Student: Which surface does this 64-residue minibinder cover on its target, the IclR helix-turn-helix domain-containing protein from Sporanaerobacter acetigenes?

Target: MLTDDIIIVKNTTAIGVAKMRQKEPSLLSQGGREMKKITSLKKGIMILKRLSEKPYEMSAIELSNDLGINRSTVHRILNHLIEENLIEQNIENKKYRLGYITHKIGKGYVESREYLEID

Starting binder: SDEYTVEDVVAILKELGVDPDTEDGQILLAAVTMLVAALNGKPEPTDEEMETAMDELVRELRSS

Tutor: A mostly helical face, where the target's greasy Leu41, Ile45, Leu48 and Ile105 are bordered by Lys37, Lys42, Glu84 and Arg113. All the structures and binding outcomes here are computed, not measured. Each variant is compared with the baseline, the best design so far.

Student: What are binder mutations aspartate 2 to glutamate and leucine 28 to phenylalanine likely to do to binding?

Tutor: Likely diminish it. In a shifted pose, Glu2 keeps the backbone hydrogen bond to target Lys37 and adds a bond to Gln30, but nears the like-charged Glu34. Phe28, in helix 2, adds target Ile45 to leucine's partners, Leu48 and Lys49. Repulsion or bulk may outweigh these gains.

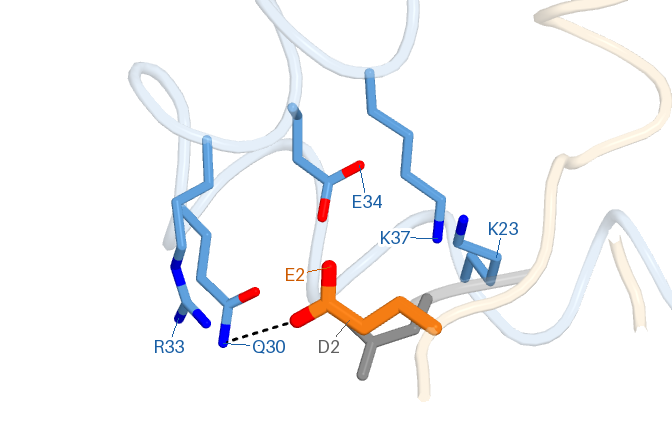
Aspartate 2 to glutamate near target Gln30, Glu34 and Lys37, with the old side chain gray, the new orange and target residues blue. These views use one predicted model apiece and draw its polar contacts as dashes; the text goes by what most predictions agree on, which may be fewer bonds.

Student: Would ordering leucine 28 to arginine with glutamate 44 to threonine give me a better binder?

Tutor: No, a far worse one is predicted, with no reliable placement. Loop residue Glu44 only grazes target Ile101, so I suspect the charge replacing Leu28 beside the target's hydrophobic Leu48.

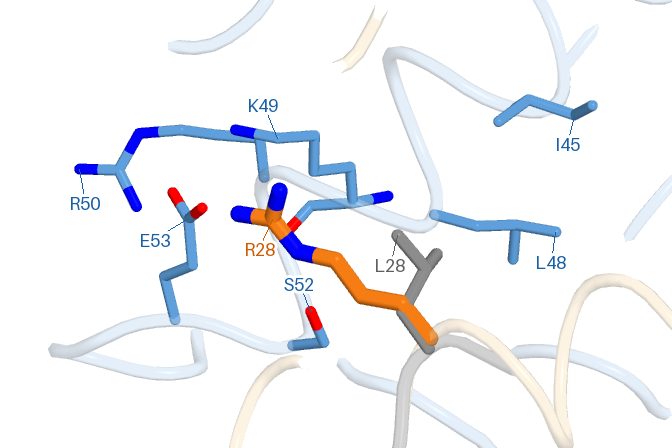
Leucine 28 to arginine, overlaid on the baseline pose near target Leu48 and Lys49.

Student: Tell me what alanine 30 to histidine plus aspartate 55 to isoleucine does to affinity.

Tutor: It leaves predicted affinity about unchanged, so the baseline stays. Ala30 rests on target Ile105, while Asp55, in helix 3, hydrogen-bonds to Tyr109 and forms a salt bridge with Arg113. The pose moves and neither replacement holds a steady contact, so those interactions look dispensable.

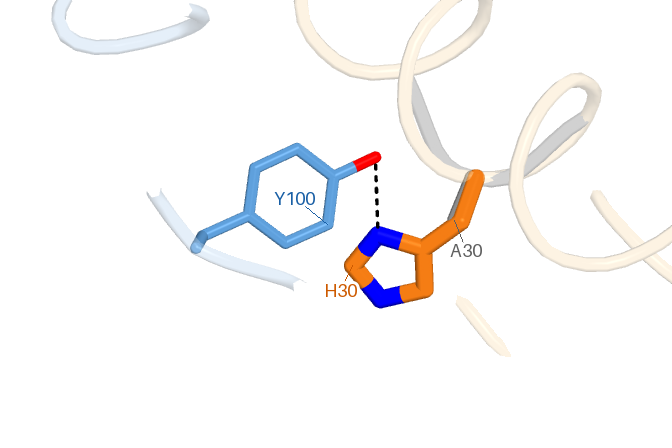
Alanine 30 to histidine, with target Tyr100.

Student: Would the variant with glutamate 3 to tyrosine and tyrosine 4 to tryptophan bind less well than the baseline?

Tutor: No, about as well in the prediction. Loop position 3 only brushes the target either way. As the pose shifts, Trp4 keeps tyrosine's packing against target Lys37 and Leu41 and adds Ile38, but loses the hydrogen bond to Lys37's backbone. That may be an even trade.

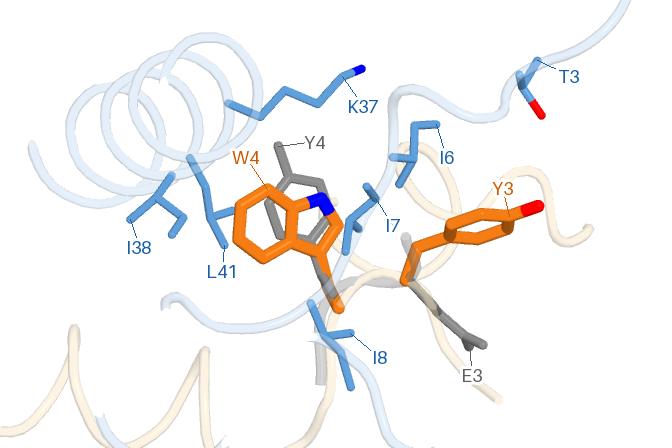
Tyrosine 4 to tryptophan and glutamate 3 to tyrosine, near target Ile8, Lys37, Ile38 and Leu41.

Student: Relative to the baseline, is aspartate 24 to lysine with glycine 41 to aspartate tighter or looser?

Tutor: Looser, as modelled. Asp24, early in helix 2, touches target Ser52 and hydrogen-bonds to Tyr56; lysine hardly reaches Ser52 and loses the bond. Loop position 41 gives up a faint contact with target Met20. The charge reversal or the loss of a flexible glycine could be responsible.

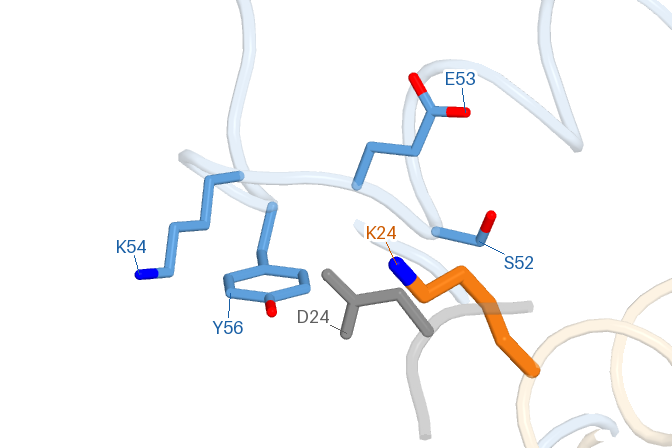
Aspartate 24 to lysine, near target Ser52, Glu53 and Tyr56.

Student: Suppose someone swapped in leucine 13 to isoleucine and leucine 39 to valine. Would that be an upgrade?

Tutor: No, a large predicted downgrade, with no dependable pose. Binder Leu13 just skims target Ile45, and Leu39 skims Met20 and Leu41, so contacts explain little. Both replacements branch close to the backbone, which may unsettle helices 1 and 2.

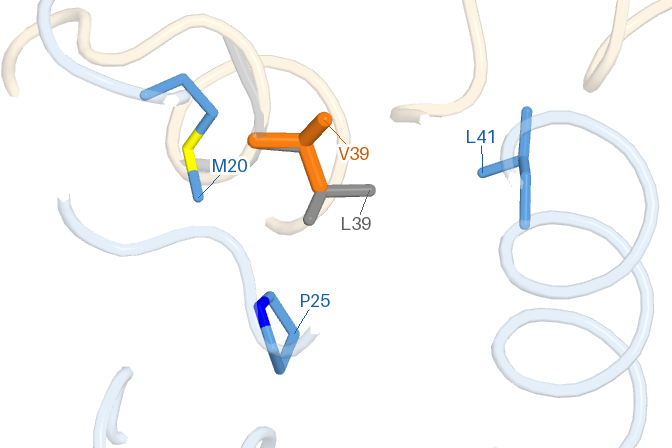
Leucine 39 to valine, overlaid on the baseline pose near target Met20 and Leu41.

Student: What are asparagine 40 to isoleucine and glycine 41 to asparagine likely to do?

Tutor: Likely diminish binding greatly; the docking becomes uncertain. Both original residues sit where helix 2 ends and only graze the target around Met20. Perhaps they matter for the binder's turn, since asparagine and glycine adopt backbone angles that isoleucine resists.

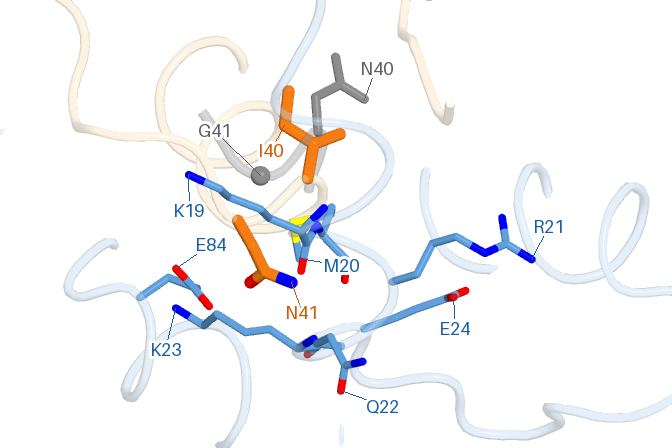
Asparagine 40 to isoleucine and glycine 41 to asparagine, overlaid on the baseline pose near target Met20.

Student: Would asparagine 40 to glycine with glutamate 49 to leucine give me a better binder?

Tutor: No, a much worse one is expected, without a trustworthy pose. Asn40 makes only glancing contacts and Glu49, in helix 3, no steady ones, so the interface doesn't explain it.

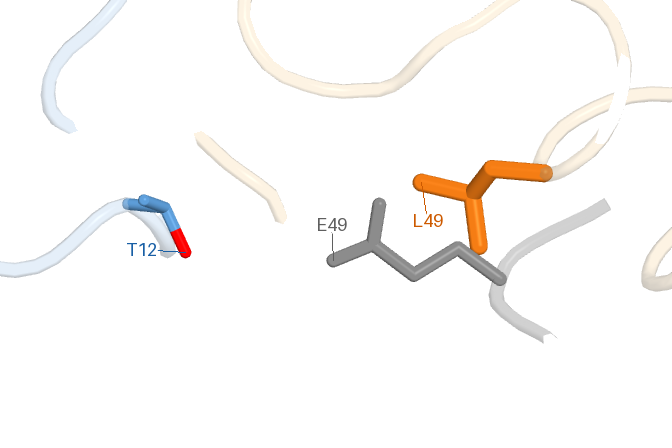
Glutamate 49 to leucine, overlaid on the baseline pose near target Thr12.

Student: What does glutamate 15 to tryptophan plus alanine 38 to phenylalanine do to affinity?

Tutor: It sharply lowers predicted affinity, and no convincing complex emerges. Tryptophan cannot make Glu15's salt bridge from helix 1 to target Lys42, and phenylalanine may crowd the spot where Ala38 meets target Glu84.

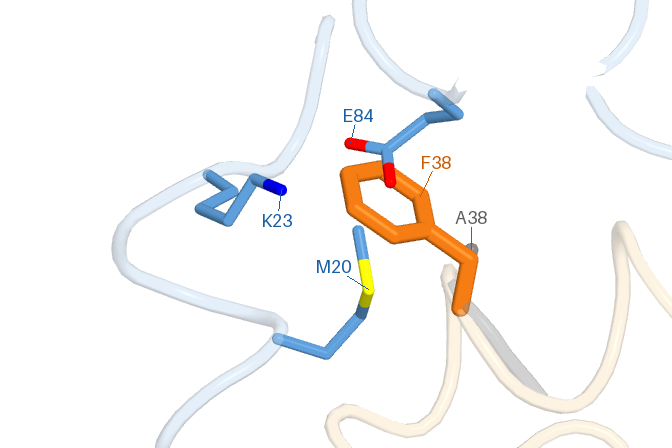
Alanine 38 to phenylalanine, overlaid on the baseline pose near target Met20 and Glu84.

Student: Would valine 32 to phenylalanine with aspartate 55 to phenylalanine bind less well?

Tutor: Yes, far less well by prediction, with the placement unresolved. Asp55's bonds to target Tyr109 and Arg113 seemed expendable earlier, so I suspect position 32, where valine nestles against target Ile45 and a ring may not fit.

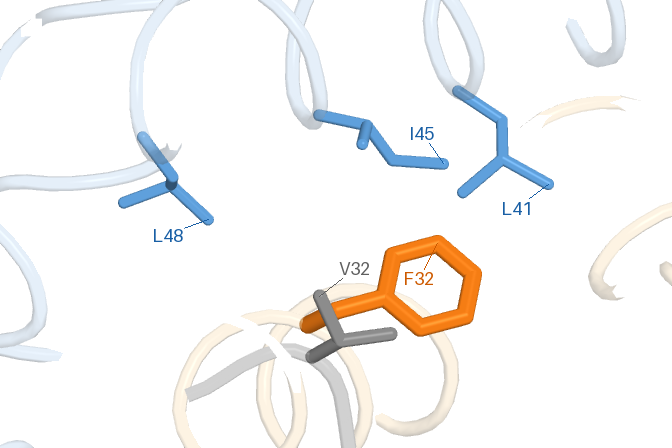
Valine 32 to phenylalanine, with target Leu41, Ile45 and Leu48.

Student: Is aspartate 24 to glutamate with isoleucine 27 to proline tighter or looser?

Tutor: Tighter in the prediction, so this becomes the baseline. Glu24 keeps target Ser52 but loses the bond to Tyr56. Position 27 moves from target Gly106 to Thr102 and His103, while binder Ala31 gains Thr102 and Leu35 gains Leu81. Reseating helix 2 may help, though those last gains also appear in the Lys24 variant, which is predicted to be looser.

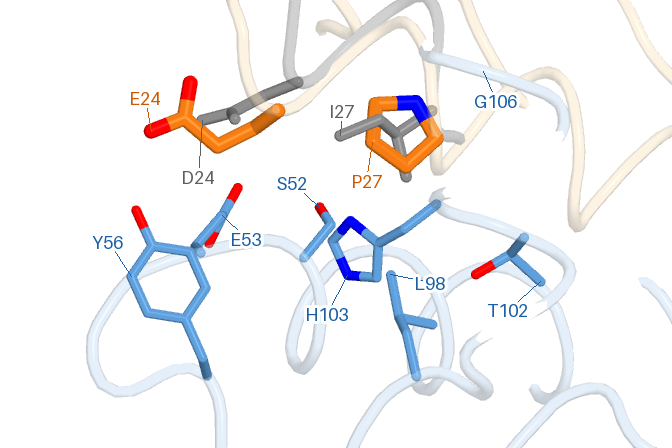
Isoleucine 27 to proline and aspartate 24 to glutamate, near target Ser52, Thr102 and His103.

Student: Would leucine 28 to tryptophan with alanine 30 to serine be an upgrade?

Tutor: No, a steep predicted downgrade, with no credible pose. Tryptophan may be too large for Leu28's place against target Leu48 and Lys49, and serine puts a polar group where Ala30 meets the greasy Ile105.

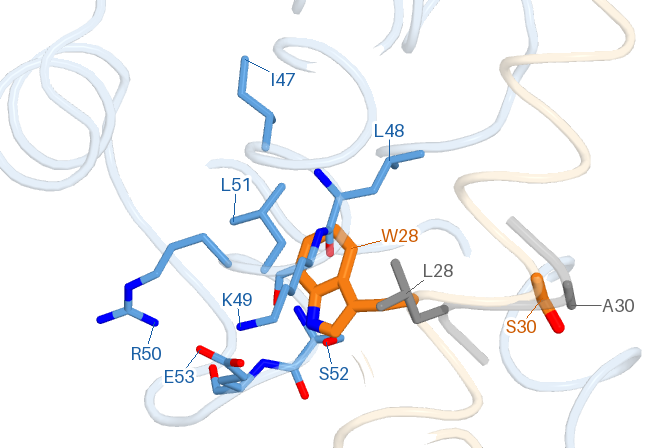
Leucine 28 to tryptophan and alanine 30 to serine, overlaid on the baseline pose near target Leu48 and Lys49.

Student: What are aspartate 8 to serine and leucine 16 to tryptophan likely to do?

Tutor: Likely weaken binding a great deal; the binder finds no settled position. In helix 1, Asp8 lies against target Ile38, and Leu16 fits among Ile45, Met46 and Lys49. Tryptophan plausibly overfills that space, though serine may contribute.

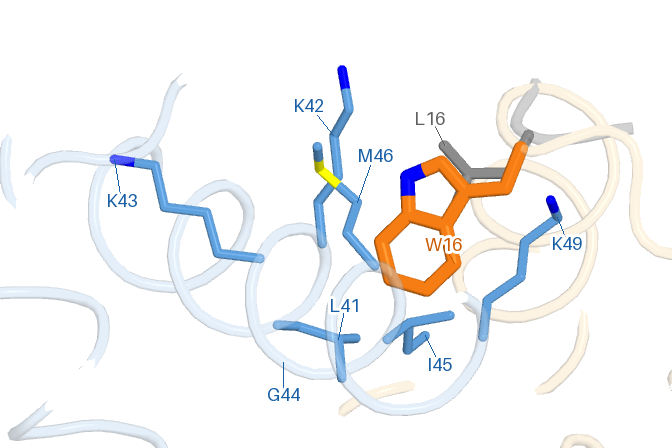
Leucine 16 to tryptophan, overlaid on the baseline pose near target Ile45, Met46 and Lys49.

Student: Would alanine 30 to glutamine with valine 36 to tyrosine give me a better binder?

Tutor: No, it is predicted to be far worse. Gln30 extends alanine's contact with target Ile105 to Thr102 and Lys104, and hydrogen-bonds to the backbone there. But the pose shifts, position 36 loses its light touch on target Leu41, and binder Asp55 leaves Tyr109. New bonds may not repay a disturbed fit.

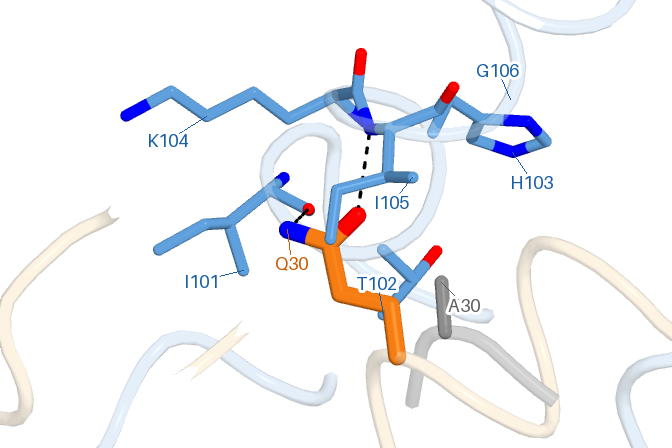
Alanine 30 to glutamine, with target Thr102, Lys104 and Ile105.

Student: Tell me what glutamine 26 to proline plus alanine 38 to serine does to affinity.

Tutor: It raises predicted affinity substantially, and both mutations join the baseline. Gln26 lies against target Tyr109 and Val110; proline meets Gly106 and Val110, and its rigid ring may suit the start of helix 2. Ser38 keeps alanine's contact with target Glu84, and its hydroxyl adds hydrogen bonds to His80 and Glu84.

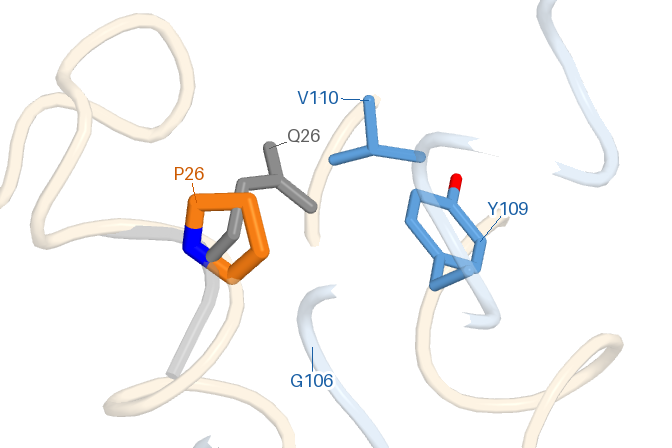
Glutamine 26 to proline, with target Gly106, Tyr109 and Val110.

Student: Would reverting proline 27 to isoleucine and serine 38 to alanine bind less well?

Tutor: No, about as well, as computed, and the baseline stands. With a shift in pose, Ile27 touches target Thr102 and His103 just as proline does, and binder Met34 gains Thr102. Ala38 loses serine's hydrogen bonds, which suggests that Pro26 supplies much of the preceding gain.

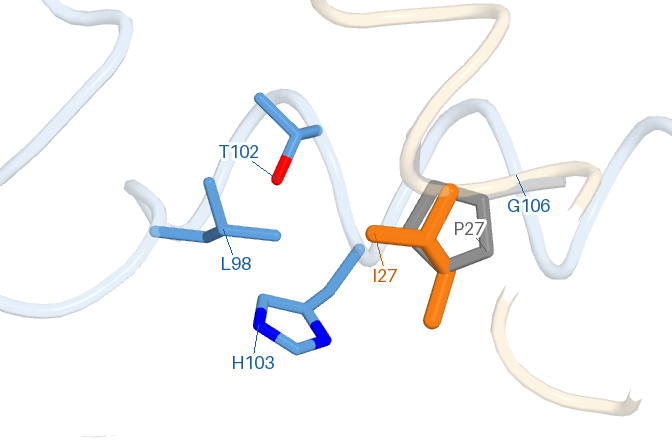
Proline 27 to isoleucine, with target Thr102, His103 and Gly106.

Student: Is leucine 28 to alanine with alanine 31 to lysine tighter or looser?

Tutor: Much looser in the prediction, with no reliable docking. Alanine probably leaves a gap where Leu28 covers target Leu48 and Lys49, while lysine forces a long, charged chain into Ala31's niche against Leu48 and Thr102.

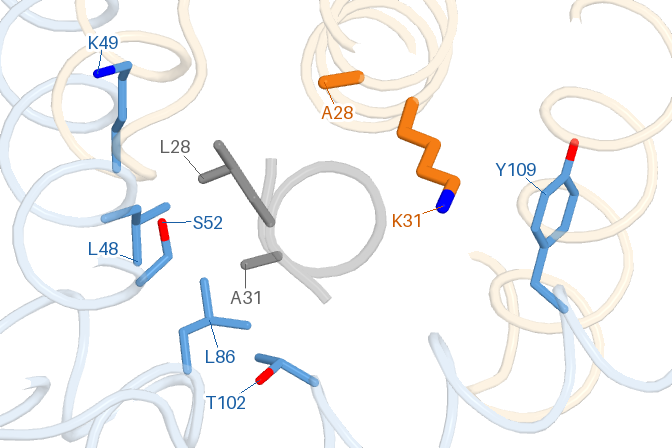
Alanine 31 to lysine and leucine 28 to alanine, overlaid on the baseline pose near target Leu48 and Thr102.

Student: Suppose someone swapped in lysine 14 to arginine and glutamate 51 to methionine. An upgrade?

Tutor: No, more of a wash for predicted binding. Position 14 has no steady target contact either way. Glu51, in helix 3, touches target Tyr109, hydrogen-bonds to Ser112 and pairs with Arg113; methionine keeps only Tyr109. The pose shifts and binder Ser38 loses its bond to His80, so these polar contacts seem to add little.

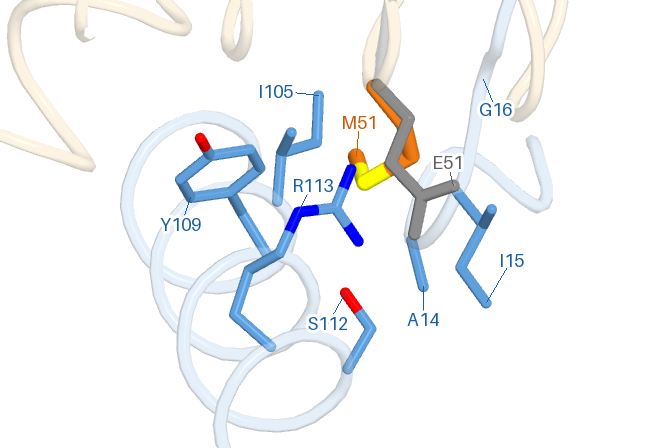
Glutamate 51 to methionine, with target Tyr109, Ser112 and Arg113.

Student: Which design comes out best?

Tutor: The one carrying Glu24, Pro26, Pro27 and Ser38. It is predicted to bind far better than the start, with a confidently modelled interface.

Final binder: SDEYTVEDVVAILKELGVDPDTEEGPPLLAAVTMLVASLNGKPEPTDEEMETAMDELVRELRSS

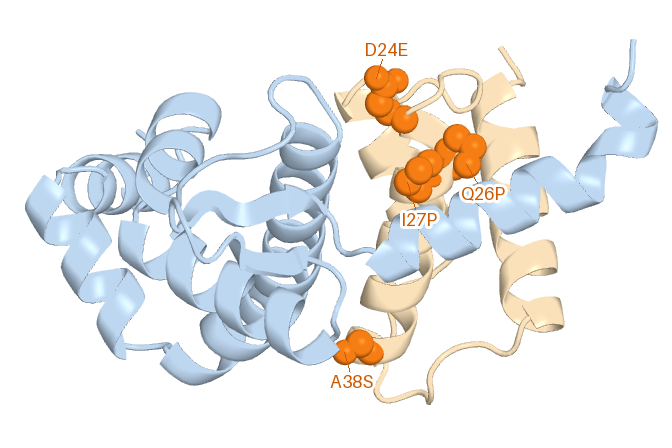
The final complex, with the target pale blue, the binder pale orange and side chains changed from the start as orange spheres.

Student: So what does this target want from a binder?

Tutor: The predictions favor medium-sized aliphatic side chains at binder positions 12, 16, 28, 32 and 35, covering the target's Leu41, Ile45 and Leu48, and a small one at 31. They favor proline at 26 against target Gly106 and Val110, proline or isoleucine at 27, and serine or alanine at 38 beside Glu84. The best design also keeps an aromatic at 4 and acids at 15 and 24, whereas helix 3's salt bridges to target Arg113 appear negotiable.

Because the mutations come in pairs, individual blame is inferred. Still, the predictions discourage large rings at binder positions 16, 28, 32 and 38, positive charges at 24, 28 and 31, shrinking Leu28, and altering the turn at Asn40 and Gly41.